# Mutating a nanobody against a MoaD/ThiS family protein

The target, a MoaD/ThiS family protein from Sphingomonadales: MTDGKEARLQIELCGRLADPCGRVVEIAVPDAGLSVTAMLAALEQTHPALRQPLARGRIRACINEVVAPRDAWVAPGDLVALFPPVSGG

The starting nanobody: QWQLVESGGGLVQAGGSLRLSCTASGFTFSELYFGWYRQTAGNEREWVAFIESSGATAYADSVKGRFTISRDNAKNTVYLQMNSLKPEDTAVYYCATFEWRIRGLSTYWGQGTPVTVSS

Predicted complex (target, then binder):
């Protein structure tokens, strides 16, 4: 028997990122986790309405209330929030 | 039709090295994320290593520093270089890939390649 070895990851979408799909989305991920980069790519594929907002770049990610770089690892059960770019300047 | 084919398994003495290969066909290889898993009889499959389309990697604690996952997009092949092998690394090793869809995650498995590490 082959186990799928998947888990669920909840992602909070802050500010205008919530407009297309709401404030929280859930995606299936490998049970080992994935990088922030891979998470964003997965989110674009599972939620196409987020492709354009996410592709504009400069989206900030927080993992467990700490700002995270794109190569940071995200595990199932982590608290993930995405923020749109700060306008101005 | 997609296919994942593992190769390179075999018998090796403790302290030795082995390189596993996983060749993918029927996929757009450069966009895929790959994992190596292993399984002993009577146990669940255990994650070993993961490589993303970007080339970023992650490893289970039990193999860090000994195993290296890599990919060659021109050959549609993912590798697992296993150094400093131990008897507890004995398992059937499976290549897996993942595809995200609107309704979730699809996981695709190879047939497995057995590895035996003798003491």

Numbering runs sequentially along each chain, with no antibody scheme. The site spans target strand residues E6 and A28 to P30, loop residues including K5, A32, L34, S35 and W73, and a helical patch bearing A42, Q45, T46 and P48. The binder's CDR3 covers the strand and helical patch, its CDR2 reaches S35 and W73, and its framework meets A32 and the target's N-terminal segment.

All structures and outcomes here are a prediction model's reading of the interface, and none is a laboratory measurement. Each mutant is built on and compared with the parent sequence, the best design so far.

## E52W

E52W in CDR2 is predicted to be very harmful. The glutamate rests against target S35 and hydrogen-bonds to both its side chain and backbone, whereas the mutant has no reliable pose. A bulky indole probably cannot replace these acceptors.

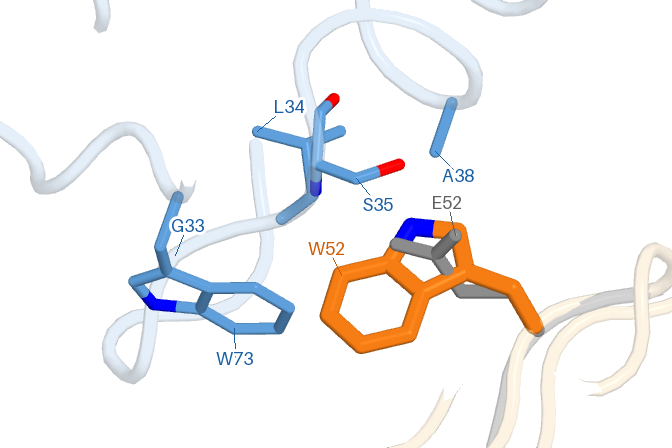
E52W overlaid on the parent pose, with the old side chain gray, the new one orange and target residues, including S35 and W73, blue. Throughout, dashed lines are the polar contacts of just the one model drawn; some don't hold up in repeat predictions, and the text doesn't count them.

## L105Y

With L105Y in CDR3, computed binding goes down sharply. Leucine lies against target A28 and V29, and with tyrosine the binder cannot be placed with confidence. The ring may be too large to fit against the strand.

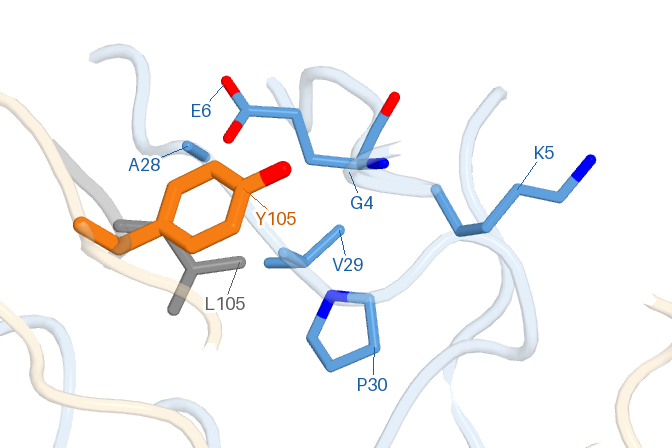
L105Y laid onto the parent pose near target E6, A28 and V29.

## Y33L

Y33L in CDR1 is predicted to be harmless. Tyrosine only grazes target A41 and leucine makes no lasting contact, so little seems at stake. The parent sequence keeps Y33.

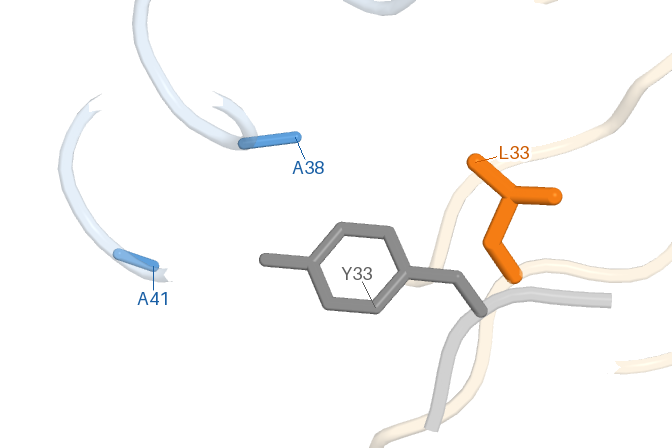
Y33L beside target A38 and A41.

## W100E

The CDR3 mutant W100E underperforms severely in silico. Tryptophan hydrogen-bonds to the backbone of target A28 and sits among P30, L34, A42, Q45 and T46. Glutamate leaves the pose uncertain, plausibly because it removes a donor and puts charge in a largely nonpolar patch.

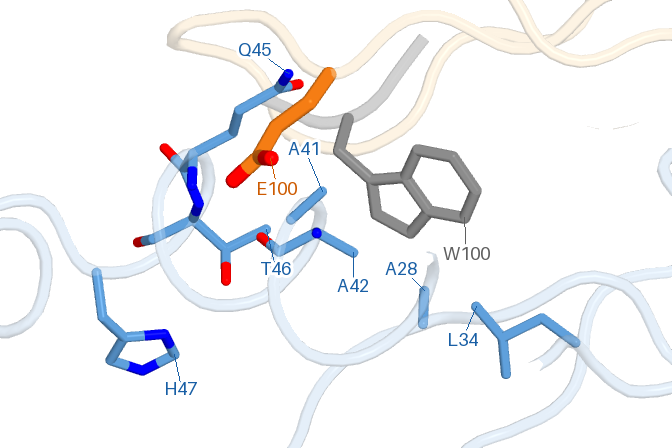
W100E on the parent pose among target A28, L34, A42 and T46.

## E52S

Computed binding goes down with E52S. No dependable pose emerges, so the new contacts are unknown. Serine can hydrogen-bond, but it may be too short to engage target S35 as glutamate does.

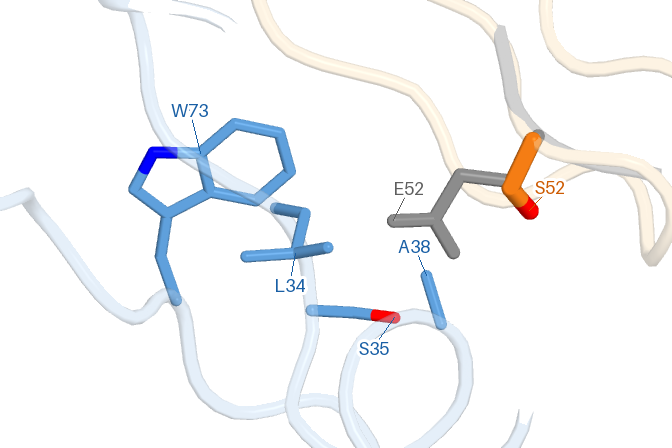
E52S superimposed on the parent pose near target S35 and W73.

## R101S

R101S in CDR3 outperforms the parent sequence by a wide margin in silico and is carried forward. Both side chains merely brush target Q45 and T46. However, binder I102 gains a backbone-to-backbone hydrogen bond with Q45, while binder W109 leaves target T2. The smaller residue may let the loop settle against the helix.

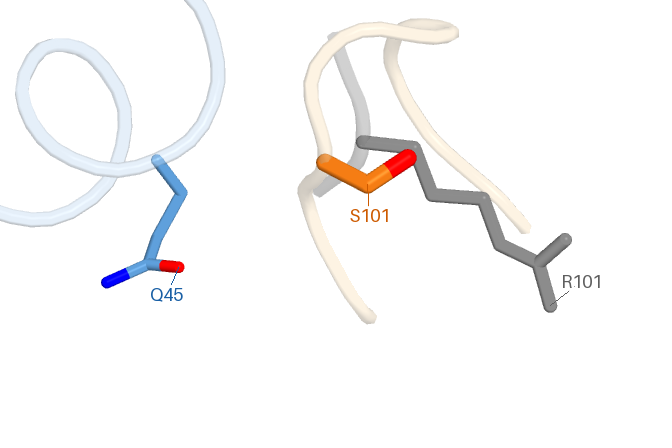
R101S beside target Q45.

## W100Y

W100Y leaves computed binding about level. Tyrosine keeps the bond to the target A28 backbone and trades packing against P30 for Q45. Binder E52 gains contact with target W73, and binder W109 stops packing against target D3. Another aromatic donor seems sufficient in this setting, though the parent sequence retains W100.

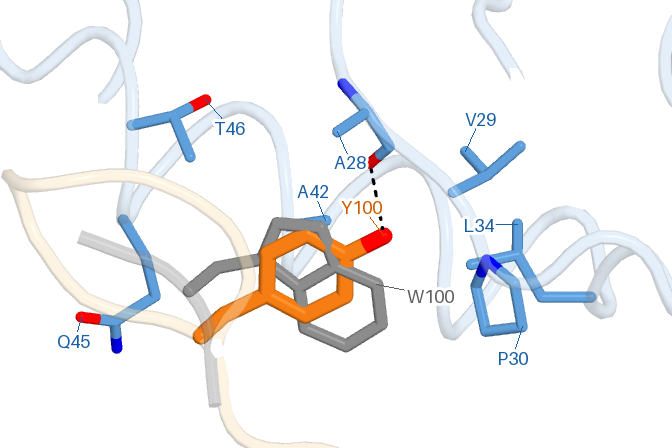
W100Y among target A28, P30, L34, A42 and Q45.

## L105V

L105V is predicted to be strongly harmful. Leucine here touches target A28, V29 and P30, while valine reaches only E6 and A28. Binder E52 also loses its bond to the target S35 backbone, although binder W109 picks up target M1. Taken with L105Y, this suggests that the strand selects for leucine's length and shape.

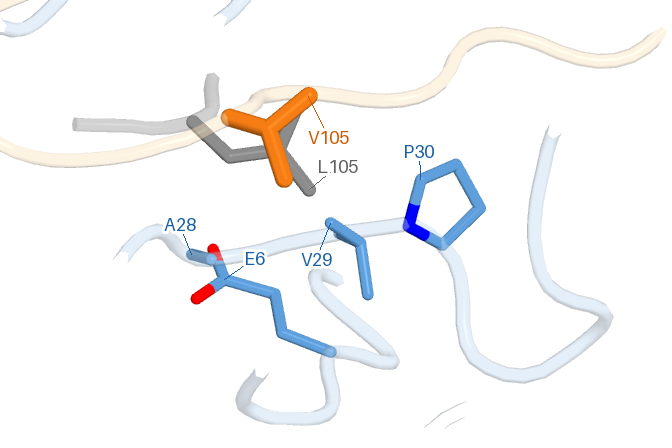
L105V against target E6, A28, V29 and P30.

## F98W

Computed binding goes up with F98W in CDR3, which joins the parent sequence. Either ring lies against target P30, a favorable pairing of aromatic and proline. Binder T107 gains a hydrogen bond to target E6, while binder W109 loses packing against target D3. The larger ring may adjust the loop so that T107 meets its partner.

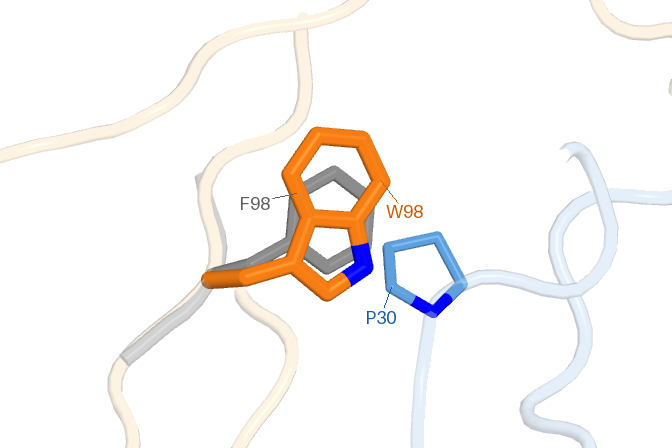
F98W against target P30.

## W98V

The W98V mutant underperforms in silico. Valine still touches target P30, as binder L105 now does too, but the bond from binder T107 to target E6 disappears. Simply reaching the proline is apparently not enough.

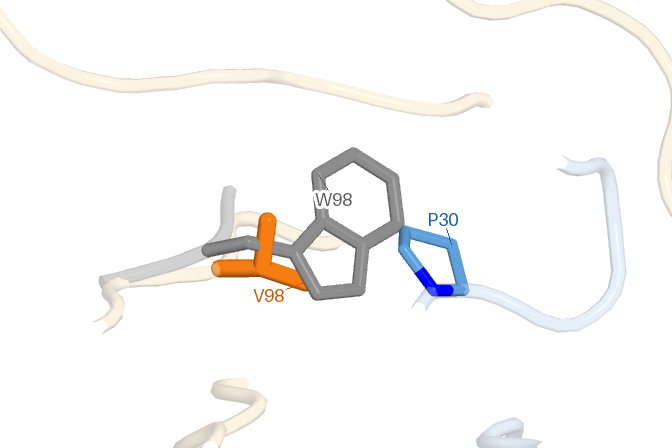
W98V beside target P30.

## T107V

T107V in CDR3 is predicted to be harmful. Threonine hydrogen-bonds to target E6, which valine only skims. Because the two side chains are nearly the same shape, the missing hydroxyl is the likely cause.

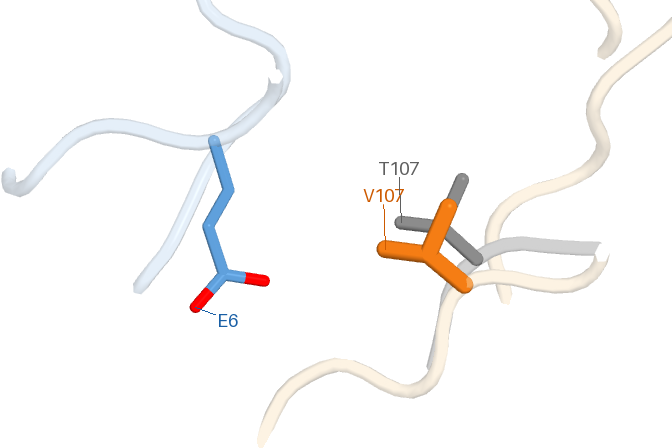
T107V near target E6.

## S101G

With S101G, computed binding goes down. Contact with target Q45 and T46 remains marginal, but binder I102 and T107 lose their hydrogen bonds to target Q45 and E6, respectively. Where arginine may crowd the loop, glycine may leave it too flexible.

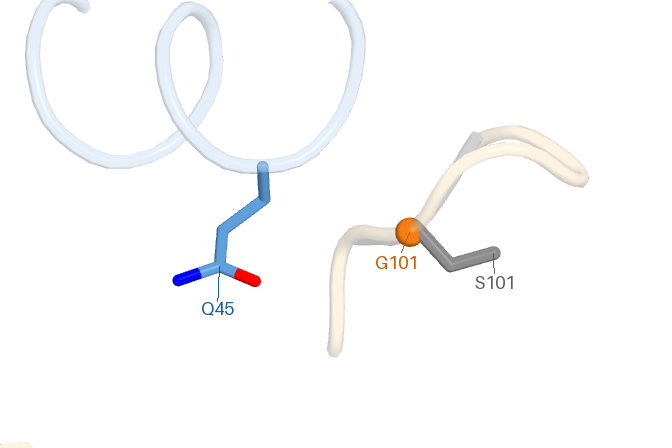
S101G near target Q45.

## W100Y in the presence of W98

On this parent sequence, W100Y underperforms in silico. The bond to target A28 survives, but tyrosine gives up both P30 and L34 while gaining Q45, and binder I102 loses its backbone bond to Q45. The two W100Y mutants differ only at binder position 98, so tolerance of tyrosine seems to depend on that neighbor.

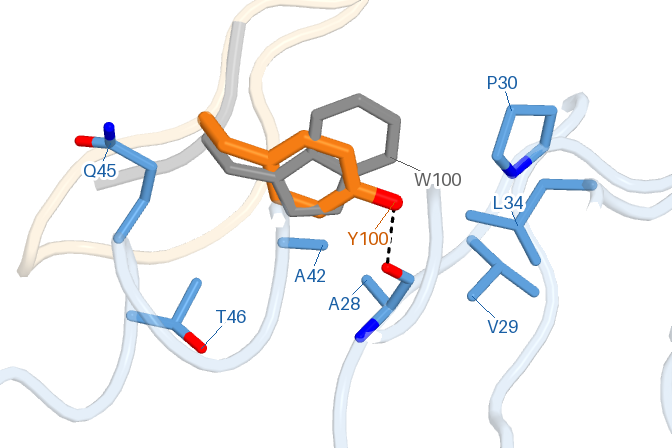
W100Y with target A28, P30, L34, Q45 and T46.

## G104A

The CDR3 mutation G104A is predicted to be harmful. Neither residue does more than graze target T46. Yet binder I102 loses its backbone bond to target Q45, and binder L105 and T107 lose their interactions with target E6. Glycine probably permits a loop shape that even a methyl group disturbs.

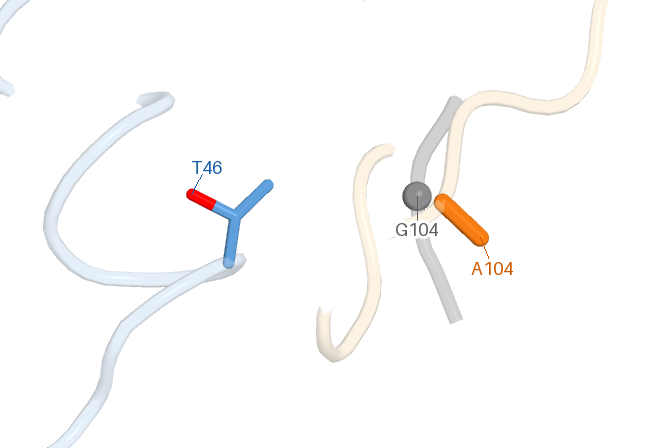
G104A beside target T46.

## W98Y

Computed binding goes down for W98Y. Tyrosine stays on target P30 and binder W47 gains contact with target W73, but the bond between binder T107 and target E6 is lost. Of the four residues seen at position 98, only tryptophan appears to support that bond.

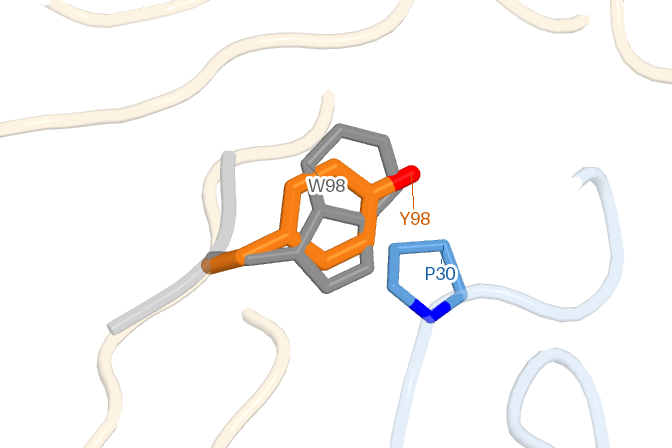
W98Y against target P30.

## A58W

A58W in CDR2 is predicted to be harmless but brings no gain, so A58 stays. Alanine touches only target W73, whereas tryptophan adds S35 and D71, including a hydrogen bond to the D71 backbone. Binder W47 also reaches W73. Meanwhile binder E52 loses its bond to the target S35 backbone, which may cancel these additions.

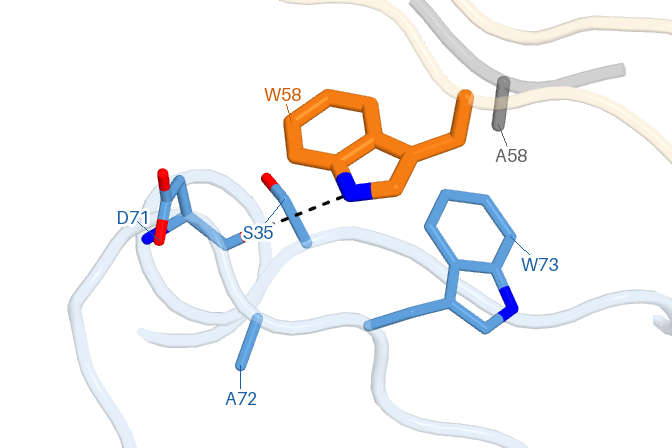
A58W among target S35, D71 and W73.

## A58D

A58D underperforms in silico. Aspartate lies against target W73 as alanine does, and binder W109 gains packing against target D3. The contacts do not explain the decline, though partly burying a charge could be costly.

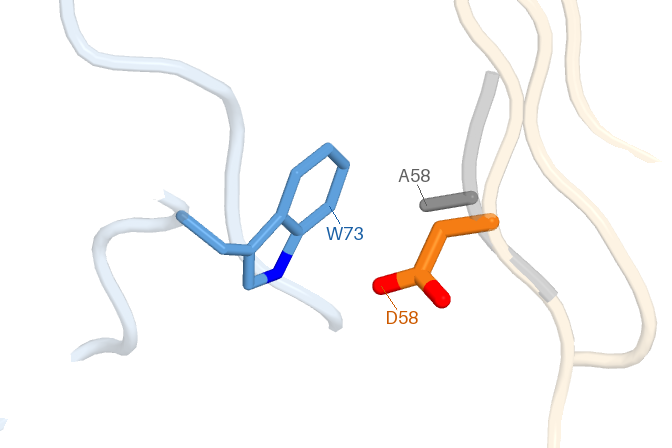
A58D beside target W73.

## F50I

F50I in CDR2 is predicted to be helpful and enters the parent sequence. Phenylalanine, initially against target P30, by now rests on target W73. Isoleucine touches both W73 and A32, and binder E52 also comes to lie against W73. The smaller, branched side chain may let CDR2 fit more closely.

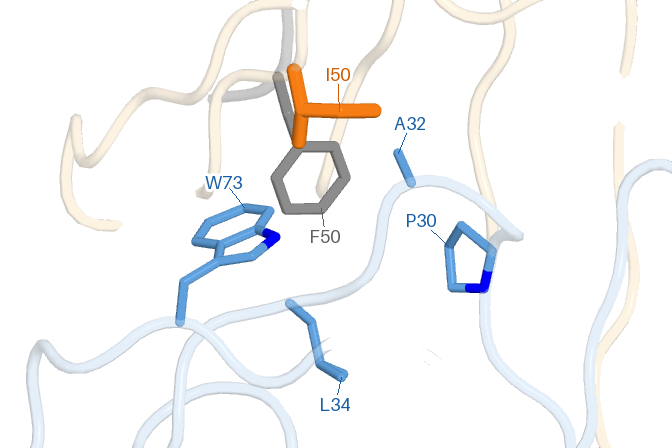
F50I among target P30, A32, L34 and W73.

## G104D

With G104D, computed binding goes down. Aspartate, like glycine, hardly contacts target T46. Binder R103 gains a backbone-to-backbone hydrogen bond with T46, but binder I102 loses its own with target Q45. As with alanine, adding a side chain seems to shift the loop unfavorably.

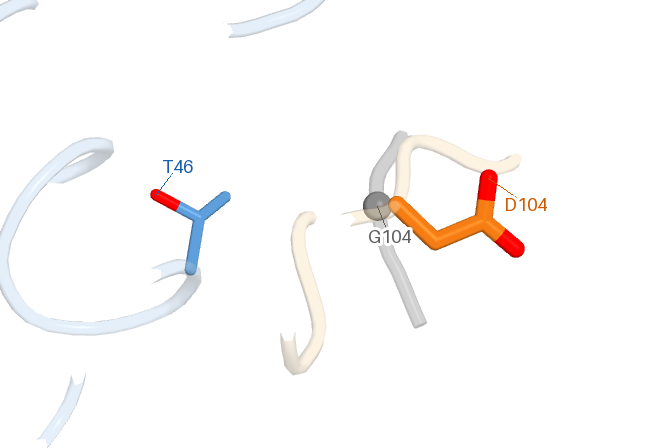
G104D near target T46.

## F50I+F98W+R101S

The best design overall carries F50I+F98W+R101S. It far outperforms the starting nanobody in silico, and its interface is predicted with confidence.

Its sequence: QWQLVESGGGLVQAGGSLRLSCTASGFTFSELYFGWYRQTAGNEREWVAIIESSGATAYADSVKGRFTISRDNAKNTVYLQMNSLKPEDTAVYYCATWEWSIRGLSTYWGQGTPVTVSS

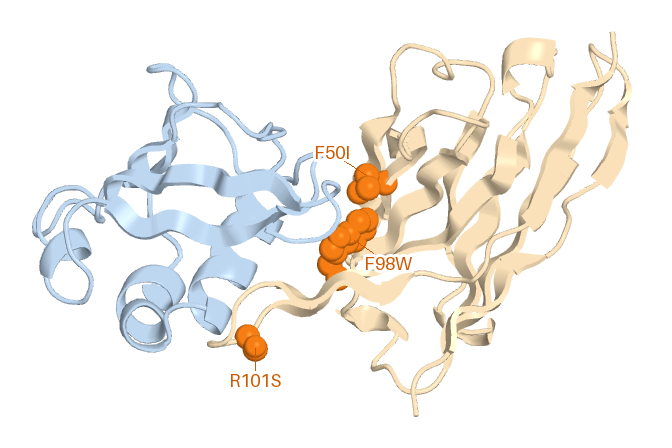
The final complex, with the target pale blue, the binder pale orange and the side chains of F50I+F98W+R101S as orange spheres.

## What this target wants from a binder

The predictions favor a CDR3 that lays well-fitted nonpolar side chains over the target's strand and helical patch. Binder W98 covers target P30, and binder L105 lies along target A28 and V29. Binder W100 spans target P30, L34 and the helix while bonding to the A28 backbone.

Around this core they favor hydrogen bonds from binder E52 to target S35, from binder T107 to target E6, and between the backbones of binder I102 and target Q45. Binder S101 and G104 appear to support that backbone bond despite scarcely touching the target. In CDR2, isoleucine is preferred to phenylalanine at position 50, and position 58 accepts alanine or tryptophan.

The largest predicted losses come from glutamate at binder position 100, tryptophan at 52, and tyrosine or valine at 105. The predictions also disfavor serine at 52, aspartate at 58, smaller residues at 98, tyrosine at 100 alongside W98, arginine or glycine at 101, alanine or aspartate at 104, and removal of the hydroxyl at 107.